Reading an antibody interface with a DUF3253 protein

The starting design is an antibody Fv, a paired heavy-chain and light-chain variable domain, set against a DUF3253 domain-containing protein from an unclassified Salinisphaera.

Target sequence: MSRLEDADPIIAAIRRLTGSRGPDRTCCPSEVARRVAADDWRSAMSAVRAAAVTLACRGEIDICRGGLTLDPEAPLRGPIRLRRRGC

Starting design: VH: QVQLVESGGGVVQPGRSLRLSCAASGFTVSDYQMHWVRQAPGKGLEWVAIIWLDESNKYYADSVKGRFTISRDNSKNTLHLQMNSLRAEDTAIYYCARLPIARRPRKIDSSKYVWGQGTTVTVSS VL: QSVLTQPPSVSEAPRQRVTISCSGSSSKTDDYTINWYQQFPGKAPKLLIYYNSNRASGVSDRFSGSKSGTSASLAISGLQSEDEAYYYCAAYDFSLDRAVFGGGTKLTVL

Predicted starting complex, target first:
Amino acid sequence: MSRLEDADPIIAAIRRLTGSRGPDRTCCPSEVARRVAADDWRSAMSAVRAAAVTLACRGEIDICRGGLTLDPEAPLRGPIRLRRRGC
Amino acid sequence: QVQLVESGGGVVQPGRSLRLSCAASGFTVSDYQMHWVRQAPGKGLEWVAIIWLDESNKYYADSVKGRFTISRDNSKNTLHLQMNSLRAEDTAIYYCARLPIARRPRKIDSSKYVWGQGTTVTVSS
Amino acid sequence: QSVLTQPPSVSEAPRQRVTISCSGSSSKTDDYTINWYQQFPGKAPKLLIYYNSNRASGVSDRFSGSKSGTSASLAISGLQSEDEAYYYCAAYDFSLDRAVFGGGTKLTVL
């Protein structure tokens, strides 16, 4: 119950994609949604953004807009990017 | 002018159920992780449950796991705590809250981290 | 017992400085981000300090927080009778997916 892990396909996809990109490159939430829901990816977008908030609160990723790291505990309005946390 | 208001407390017998509600104003509950925290008479604060933005992402204190369910109603902007199989040790004031939990948050508007006034649950024969 | 240990009570004279400790019980508490709450009798808690050392909106600069390793401290300078309250440290444990509160410390201003 306390493991945020491979059993959640959205969490797993975020970890894999941000991990392969490293701390210097970002990915967008739609890339994650396409991996888990293929043609139905738009219906997964809110779940991907929710999972990203959880991972960012845990310190595993950053949520970004432009060059700025956003506060994961504030509302996320507009386009965002996901990135592995470098430190 | 962020506010949380709990309701639904009362006196109930052991083994019965009770449902607490928490009405939020000034923010949308589905945008944040939300918590229930309780305080028994004369005792400290005890965390009860969290619900994340993904409604299926929920966690409970061991003392309530399997008996309590946290949920939210996004259409009414409310948080809920369904309490089943109540015991005397569940007697407490129950608070809903937005709590800061992120490991390395940016410094931003901390006024959004609020507690409700609490609602009292008494479980006794 | 509690993962975060606080003294049950502290007291000090007006205008003086007091510290309230919050000690983690294991090495995993090195990674905790400590928040502090103030609670007056009959009232809900109020956020005082977040992320170890940041004062919440409207909190006097007489309050300060710090953390080193598994230990955190809340310091209150220029003590006033209005500071009499319970003070709780808290953290979220991501390995257990739960929040943790210290046992609380009653501050008495003599």
């Amino acid at each position: 119950m306390s493991r945020l892990e491979d059993a959640d396909p959205i969490i797993a996809a975020i970890r894999r994609l941000t991990g392969s990109r490293g701390p210097d490159r970002t990915c967008c939430p739609s890339e994650v949604a396409r991996r888990v829901a293929a043609d139905d990816w738009r219906s997964a977008m809110s779940a991907v953004r929710a999972a990203a908030v959880t991972l960012a609160c845990r310190g595993e990723i950053d949520i970004c807009r432009g060059g700025l790291t956003l506060d994961p505990e504030a509302p996320l309005r507009g386009p965002i990017r996901l990135r592995r946390r470098g430190c | 002018q962020v506010q949380l208001v709990e309701s639904g407390g009362g006196v109930v017998q052991p083994g019965r159920s009770l449902r607490l509600s928490c009405a939020a104003s000034g923010f949308t509950v589905s945008d944040y992780q939300m918590h229930w925290v309780r305080q028994a008479p004369g005792k400290g604060l005890e965390w009860v449950a969290i619900i994340w933005l993904d409604e299926s992402n929920k966690y409970y204190a061991d003392s309530v796991k399997g008996r309590f369910t946290i949920s939210r109603d996004n259409s009414k902007n409310t948080l809920h705590l369904q309490m089943n199989s109540l015991r005397a040790e569940d007697t407490a004031i129950y608070y809903c809250a937005r709590l800061p939990i992120a490991r390395r948050p940016r410094k931003i508007d901390s006024s959004k981290y609020v507690w409700g006034q609490g609602t009292t649950v008494t479980v006794s024969s | 017992q509690s993962v975060l240990t606080q003294p049950p009570s502290v007291s000090e004279a007006p205008r003086q400085r007091v510290t309230i400790s919050c000690s983690g019980s294991s090495s995993k508490t090195d990674d905790y981000t400590i928040n502090w709450y103030q609670q007056f009798p009959g009232k809900a808690p109020k956020l005082l300090i977040y992320y170890n050392s940041n004062r919440a909106s409207g909190v006097s600069d007489r309050f300060s927080g710090s953390k080193s390793g598994t230990s955190a401290s809340l310091a209150i300078s220029g003590l006033q009778s209005e500071d009499e309250a319970y003070y709780y440290c808290a953290a979220y444990d991501f390995s257990l997916d739960r929040a943790v509160f210290g046992g609380g410390t009653k501050l008495t201003v003599l």

Residues are numbered sequentially along each chain, without an antibody numbering scheme. Heavy-chain CDR-H2 rests on the target helix bearing Ala50, Thr54 and Cys57, and CDR-L3 meets Arg58 at its end. CDR-H3 spans that helix end and the target loop around Glu73, which CDR-H1 also touches.

All structures and binding effects here come from computed models of the complex, not from measurements. Each mutant is compared with the parent sequence, the best design so far, and its substitutions are kept only if it improves on that parent.

What does light-chain Ser95Arg do, at a position that only grazes target Ser2? Predicted affinity is essentially unchanged. The arginine finds no lasting partner, so it probably has little to add.

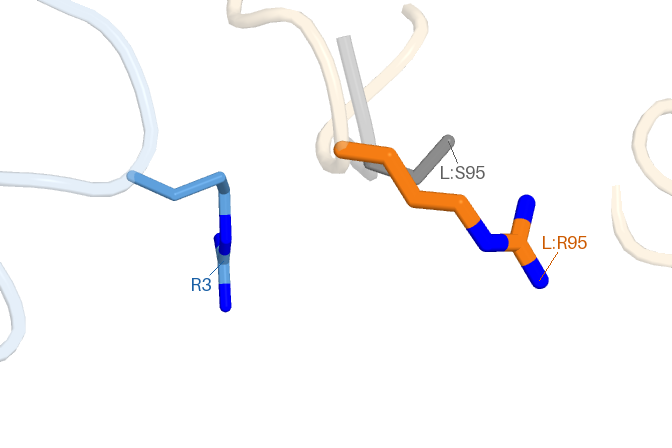
Light-chain Ser95Arg is shown with target Arg3, with the old side chain in gray, the new one in orange and the target in blue. In every panel, a dashed line is a polar contact in that particular model; the text goes by what most predictions agree on, which may be fewer bonds.

How does heavy-chain Arg103Leu fare together with Tyr113Glu? Arg103 lies against target Arg58 and shares a backbone hydrogen bond with Cys57, while Tyr113 hydrogen-bonds to target Glu73. Predicted affinity falls sharply, and the mutant has no reliable placement on the target. A glutamate might repel Glu73, but the two substitutions cannot be judged separately.

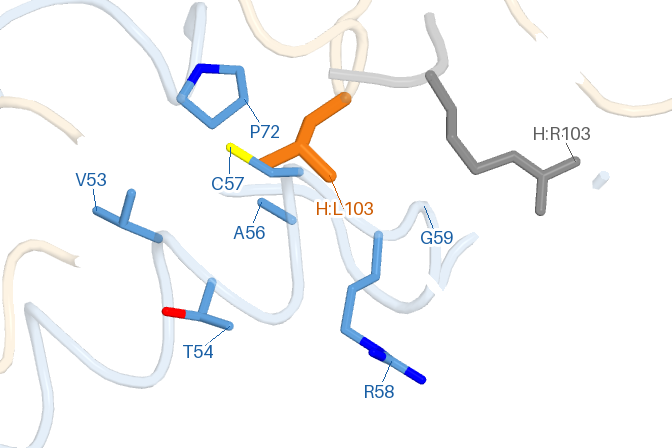
Heavy-chain Arg103Leu, overlaid on the parent's pose, appears with target Cys57, Arg58 and Gly59.

Heavy-chain Trp52 covers target Thr54 and Cys57, so what follows from Trp52Leu? The mutant is predicted to bind more weakly. Leucine makes no persistent contact, although heavy-chain Ile101 now touches Cys57. The smaller side chain probably cannot cover the helix as the broad indole ring does.

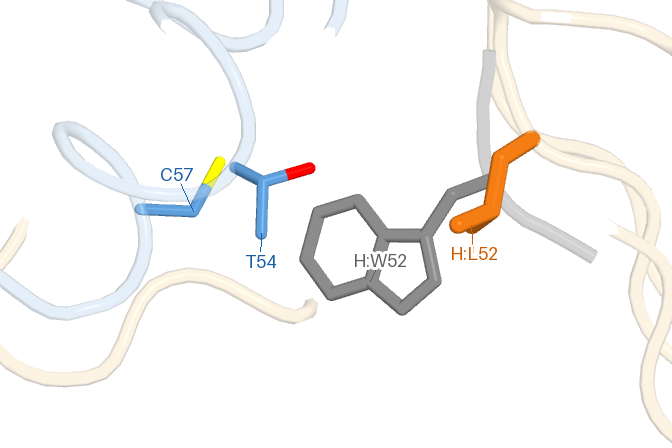
Heavy-chain Trp52Leu is shown with target Thr54 and Cys57.

What about heavy-chain Ala102Ser? The alanine nestles against target Cys57 and Glu73, with a backbone hydrogen bond to the latter. Predicted affinity decreases steeply, and no dependable pose emerges. The contacts do not explain so large an effect from one hydroxyl group.

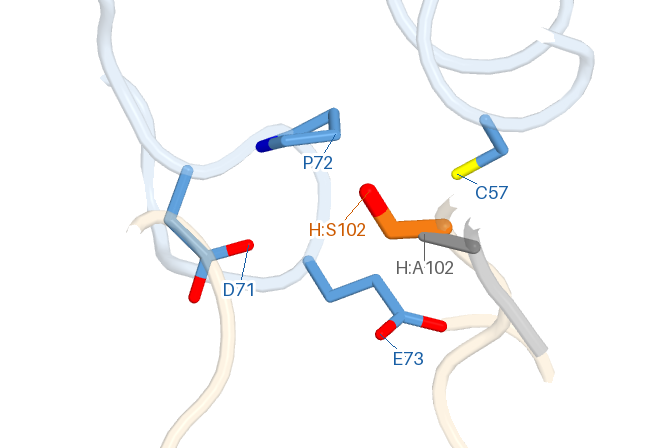
Heavy-chain Ala102Ser, overlaid on the parent's pose, appears with target Cys57 and Glu73.

What happens when heavy-chain Arg103Glu joins Ile108Phe, changing the residues that touch target Cys57 and Arg58, and Asp71, respectively? The mutant underperforms badly in silico, with its position on the target left uncertain. Charge reversal at 103 or added bulk at 108 could be responsible.

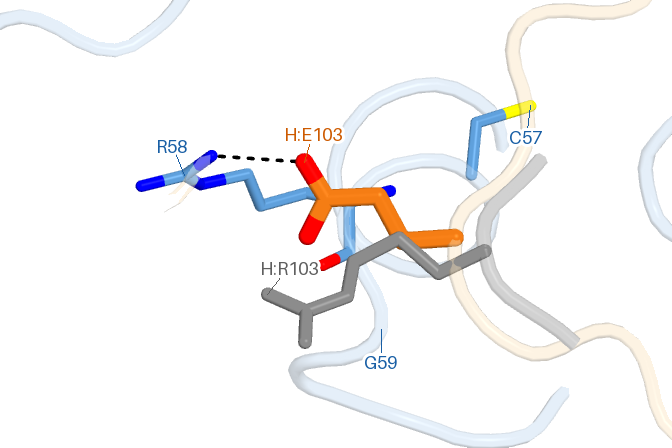
Heavy-chain Arg103Glu is shown with target Cys57, Arg58 and Gly59.

Heavy-chain Tyr32 lies along target Glu73, Ala74 and Pro75. What is the effect of Tyr32Trp? Predicted affinity rises, and this mutant becomes the parent sequence. Tryptophan touches Glu73 and Ala74, while heavy-chain Tyr113 lets go of Glu73. Elsewhere, heavy-chain Asp54 gains contact with target Ala50 and a hydrogen bond to target Thr54, and heavy-chain Arg106 reaches target Leu70. The larger ring may help by reseating the whole interface.

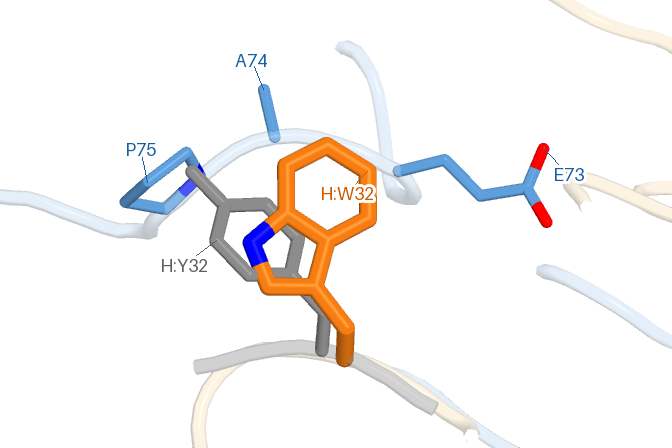
Heavy-chain Tyr32Trp is shown with target Glu73, Ala74 and Pro75.

How does the model respond to heavy-chain Asp31Glu with Asp54Thr? Asp31 touches target Pro75, and Asp54, besides its helix contacts, sits near the like charge of target Asp8. The mutant is predicted to bind more tightly, and both substitutions carry forward. Glu31 keeps Pro75 and forms a salt bridge with target Arg77, while the threonine only brushes target Ala47, Ala50 and Ala51. Longer reach and relief of charge repulsion are both plausible causes, though neither is isolated.

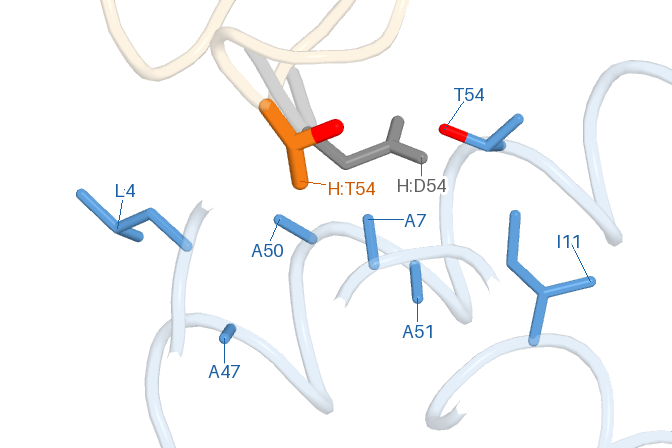
Heavy-chain Asp54Thr is shown with target Ala47, Ala50, Ala51 and Thr54.

Light-chain Phe94 rests against target Arg58 and hydrogen-bonds to it through the backbone. What does Phe94Asp do? Predicted affinity falls a long way, and the complex has no trustworthy pose. Although aspartate complements arginine's charge, this spot may need a broad nonpolar surface instead.

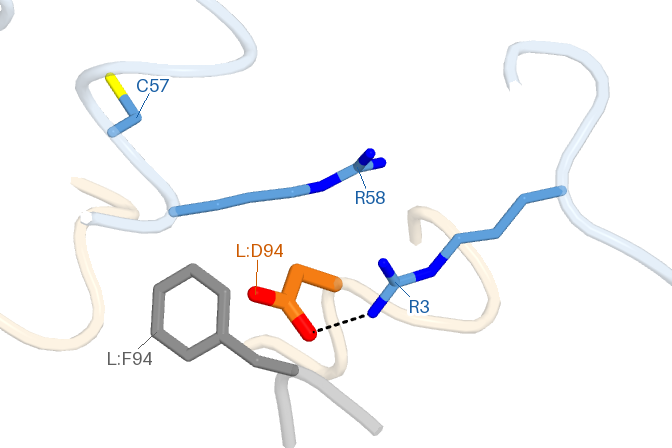
Light-chain Phe94Asp is shown with target Arg3, Cys57 and Arg58.

How does heavy-chain Ala102Ser behave in the current parent, where the alanine still touches target Cys57 and Glu73? Predicted affinity hardly moves, so alanine stays. Serine keeps both contacts and hydrogen-bonds to Glu73, and heavy-chain Trp52 reaches target Arg58. The substitutions adopted since the earlier attempt seem to make the interface more tolerant.

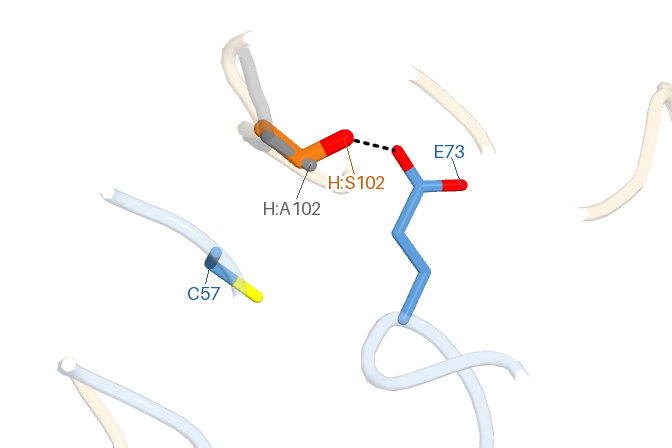
Heavy-chain Ala102Ser is shown with target Cys57 and Glu73.

What comes of light-chain Asp97Tyr, where the aspartate forms a salt bridge with target Arg58? The mutant is predicted to bind much more weakly. Tyrosine instead touches and hydrogen-bonds to target Glu5, apparently a poor exchange for the charge pair.

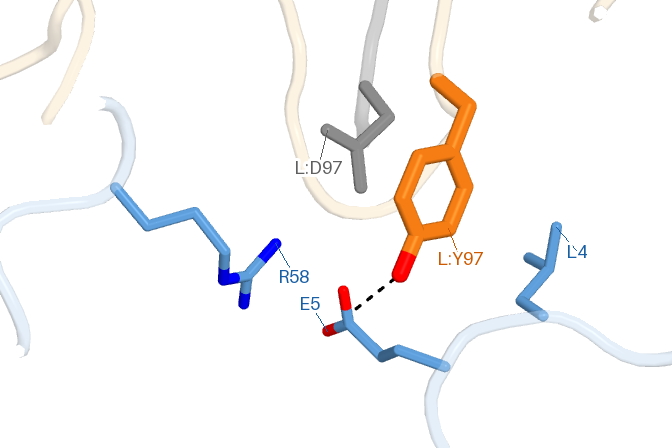
Light-chain Asp97Tyr is shown with target Leu4, Glu5 and Arg58.

And heavy-chain Arg103Trp with light-chain Asp97Ala? Both original residues engage target Arg58, Arg103 through packing and a hydrogen bond to its backbone, and Asp97 through the salt bridge. Predicted affinity decreases greatly. Tryptophan keeps only the backbone bond to target Cys57, and alanine has no stable contact. Contacts around target Glu73 are reshuffled, but the likelier cause is the combined loss at Arg58.

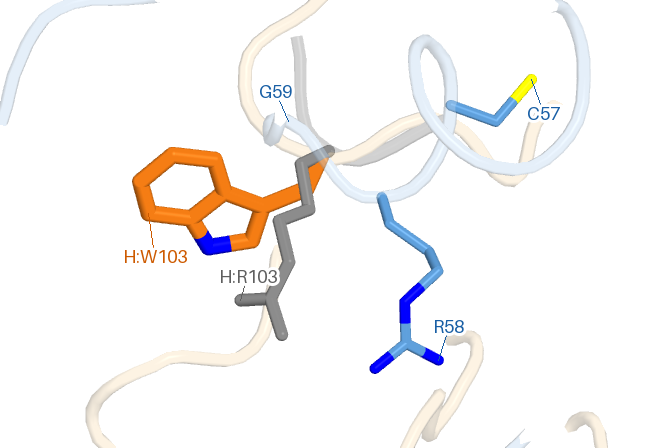
Heavy-chain Arg103Trp is shown with target Cys57, Arg58 and Gly59.

Heavy-chain Ser56 has no regular contact with the target, so what does Ser56Lys change? Predicted affinity increases, making this the new parent sequence. Lysine has no steady partner either. However, heavy-chain Trp52 gains target Arg58, and heavy-chain Thr54 settles against target Ala51 and hydrogen-bonds to target Thr54, while heavy-chain Trp32 loses target Ala74. The benefit may be indirect, through the seating of CDR-H2.

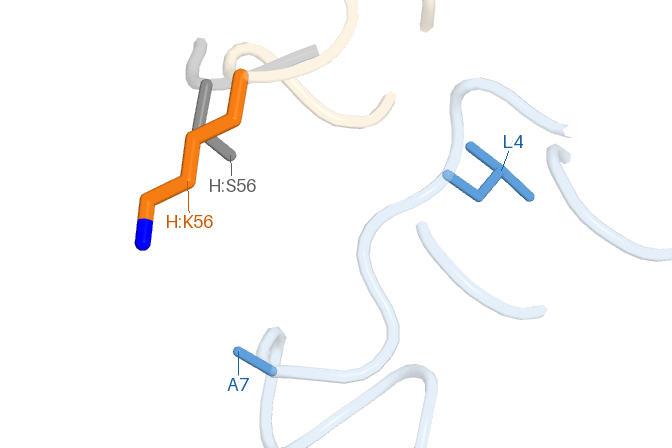
Heavy-chain Ser56Lys is shown with target Leu4 and Ala7.

What results from light-chain Phe94Leu with Arg98Lys? Phe94 holds target Arg58, whereas Arg98 has no lasting target contact. This mutant underperforms by a wide margin in silico. Leucine preserves the Arg58 contacts, and lysine remains unengaged. Heavy-chain Arg106 trades target Leu70 for a salt bridge with Asp62, heavy-chain Arg103 stops packing against target Arg58, and light-chain Tyr51 stops packing against target Glu73. These shifts suggest a disturbed fit, which either substitution could cause.

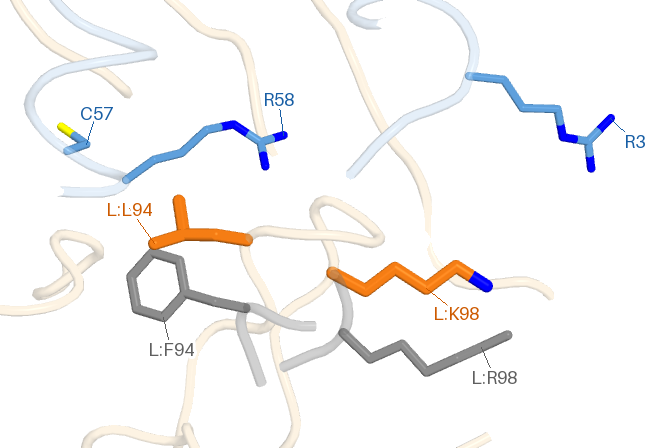
Light-chain Phe94Leu and Arg98Lys are shown with target Arg3, Cys57 and Arg58.

In this parent, heavy-chain Lys112 forms salt bridges with target Asp71 and Glu73. How does Lys112Asn compare? Predicted affinity falls heavily. Asparagine merely skims Glu73, and contacts with target Arg3, Leu70 and Pro75 are lost elsewhere. A short, neutral side chain probably cannot hold this acidic loop.

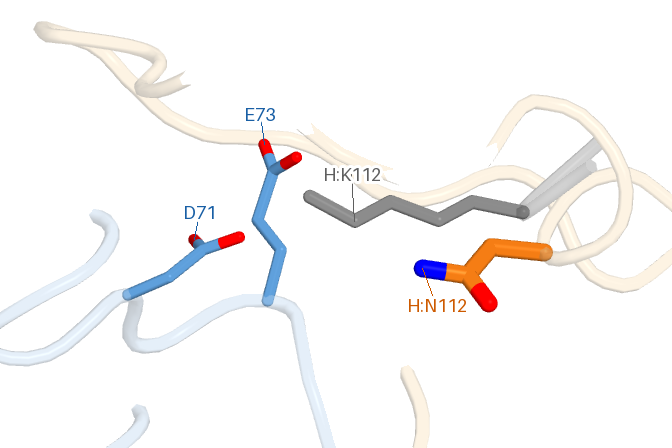
Heavy-chain Lys112Asn is shown with target Asp71 and Glu73.

What does heavy-chain Trp52Met do, now that the tryptophan spans target Thr54, Cys57 and Arg58? The mutant is predicted to bind far more weakly. Methionine only grazes target Thr54, and heavy-chain Thr54 loses its hold on target Ala51 and Thr54. New contacts from heavy-chain Trp32 and Ile101 do not compensate. As with leucine, nonpolar character without the wide ring seems insufficient.

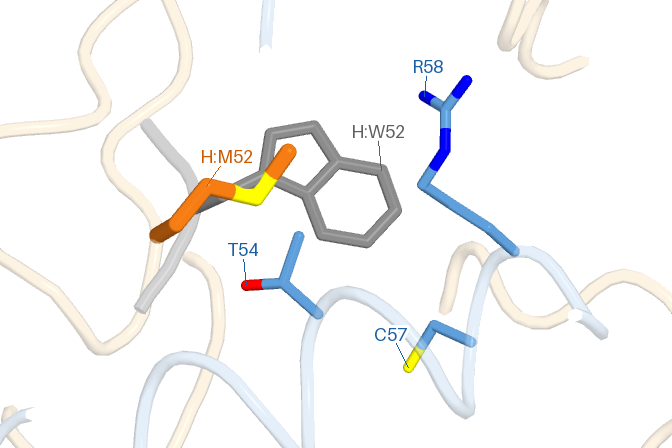
Heavy-chain Trp52Met is shown with target Thr54, Cys57 and Arg58.

How does heavy-chain Arg103Tyr fare alone, replacing a residue that hydrogen-bonds to the backbones of target Cys57 and Arg58? Predicted affinity decreases markedly. Tyrosine keeps the Cys57 bond, touches target Gly59 and bonds to target Arg85 through its backbone, but leaves Arg58. CDR-H2 also loses helix contacts, while CDR-H1 gains loop contacts. This single substitution suggests that arginine itself matters, perhaps because its long side chain can donate a hydrogen bond at the helix end.

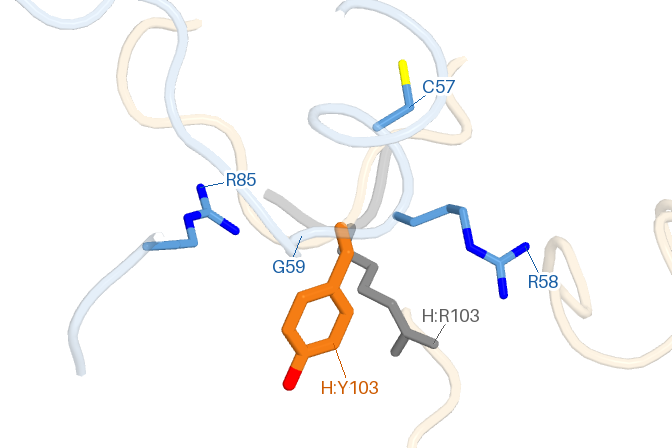
Heavy-chain Arg103Tyr is shown with target Cys57, Arg58, Gly59 and Arg85.

What does heavy-chain Ala102Ser do with Lys56 in place, the alanine again touching target Cys57 and Glu73? Predicted affinity stays about level, and the parent is retained. Serine makes the same contacts, so its hydroxyl appears to offer no advantage.

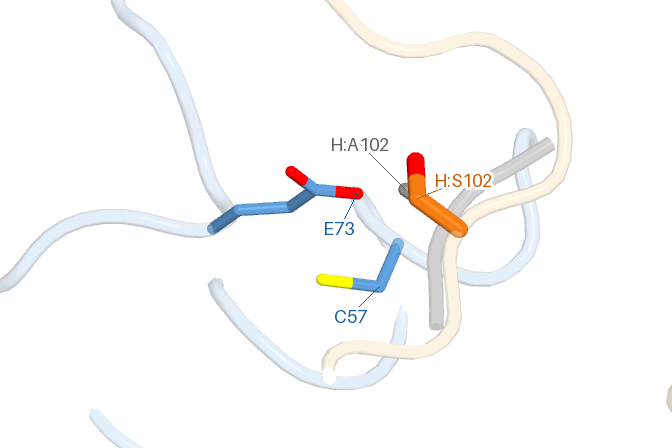
Heavy-chain Ala102Ser is shown with target Cys57 and Glu73.

The best design overall carries heavy-chain Asp31Glu, Tyr32Trp, Asp54Thr and Ser56Lys, with the light chain unchanged. It is predicted to bind much more tightly than the starting design, with a confidently modelled interface.

Final design: VH: QVQLVESGGGVVQPGRSLRLSCAASGFTVSEWQMHWVRQAPGKGLEWVAIIWLTEKNKYYADSVKGRFTISRDNSKNTLHLQMNSLRAEDTAIYYCARLPIARRPRKIDSSKYVWGQGTTVTVSS VL: QSVLTQPPSVSEAPRQRVTISCSGSSSKTDDYTINWYQQFPGKAPKLLIYYNSNRASGVSDRFSGSKSGTSASLAISGLQSEDEAYYYCAAYDFSLDRAVFGGGTKLTVL

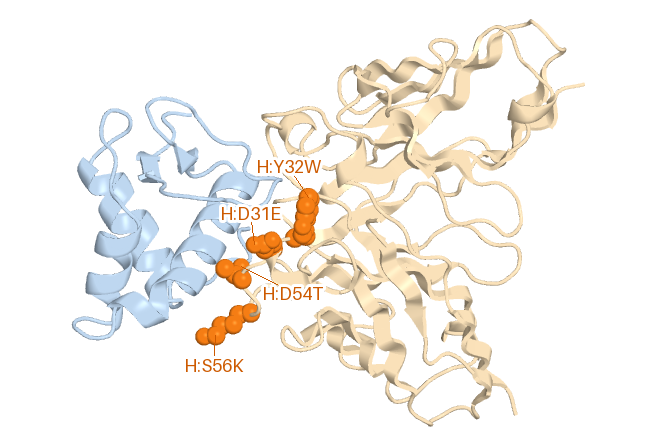
The final complex is shown with the target in pale blue, the binder in pale orange and side chains that differ from the start as orange spheres.

For this target, the predictions favor a binder that holds both the helix ending at Arg58 and the acidic loop at Asp71 and Glu73. On the helix, they favor tryptophan at heavy-chain 52, arginine at heavy-chain 103 and aspartate at light-chain 97. Phenylalanine is the best-supported choice at light-chain 94, although leucine is tried only in combination. On the loop, they favor a positive lysine at heavy-chain 112 and tryptophan at heavy-chain 32, with alanine at heavy-chain 102 safer than serine across backgrounds.

Around the edges, the models prefer heavy-chain Glu31, reaching target Arg77, together with a neutral heavy-chain Thr54 on the helix, and heavy-chain Lys56 seems to help indirectly. They argue against shrinking the aromatic side chains on the helix, replacing heavy-chain Arg103, or giving up the salt bridges to target Arg58, Asp71 and Glu73, even when new contacts appear in exchange.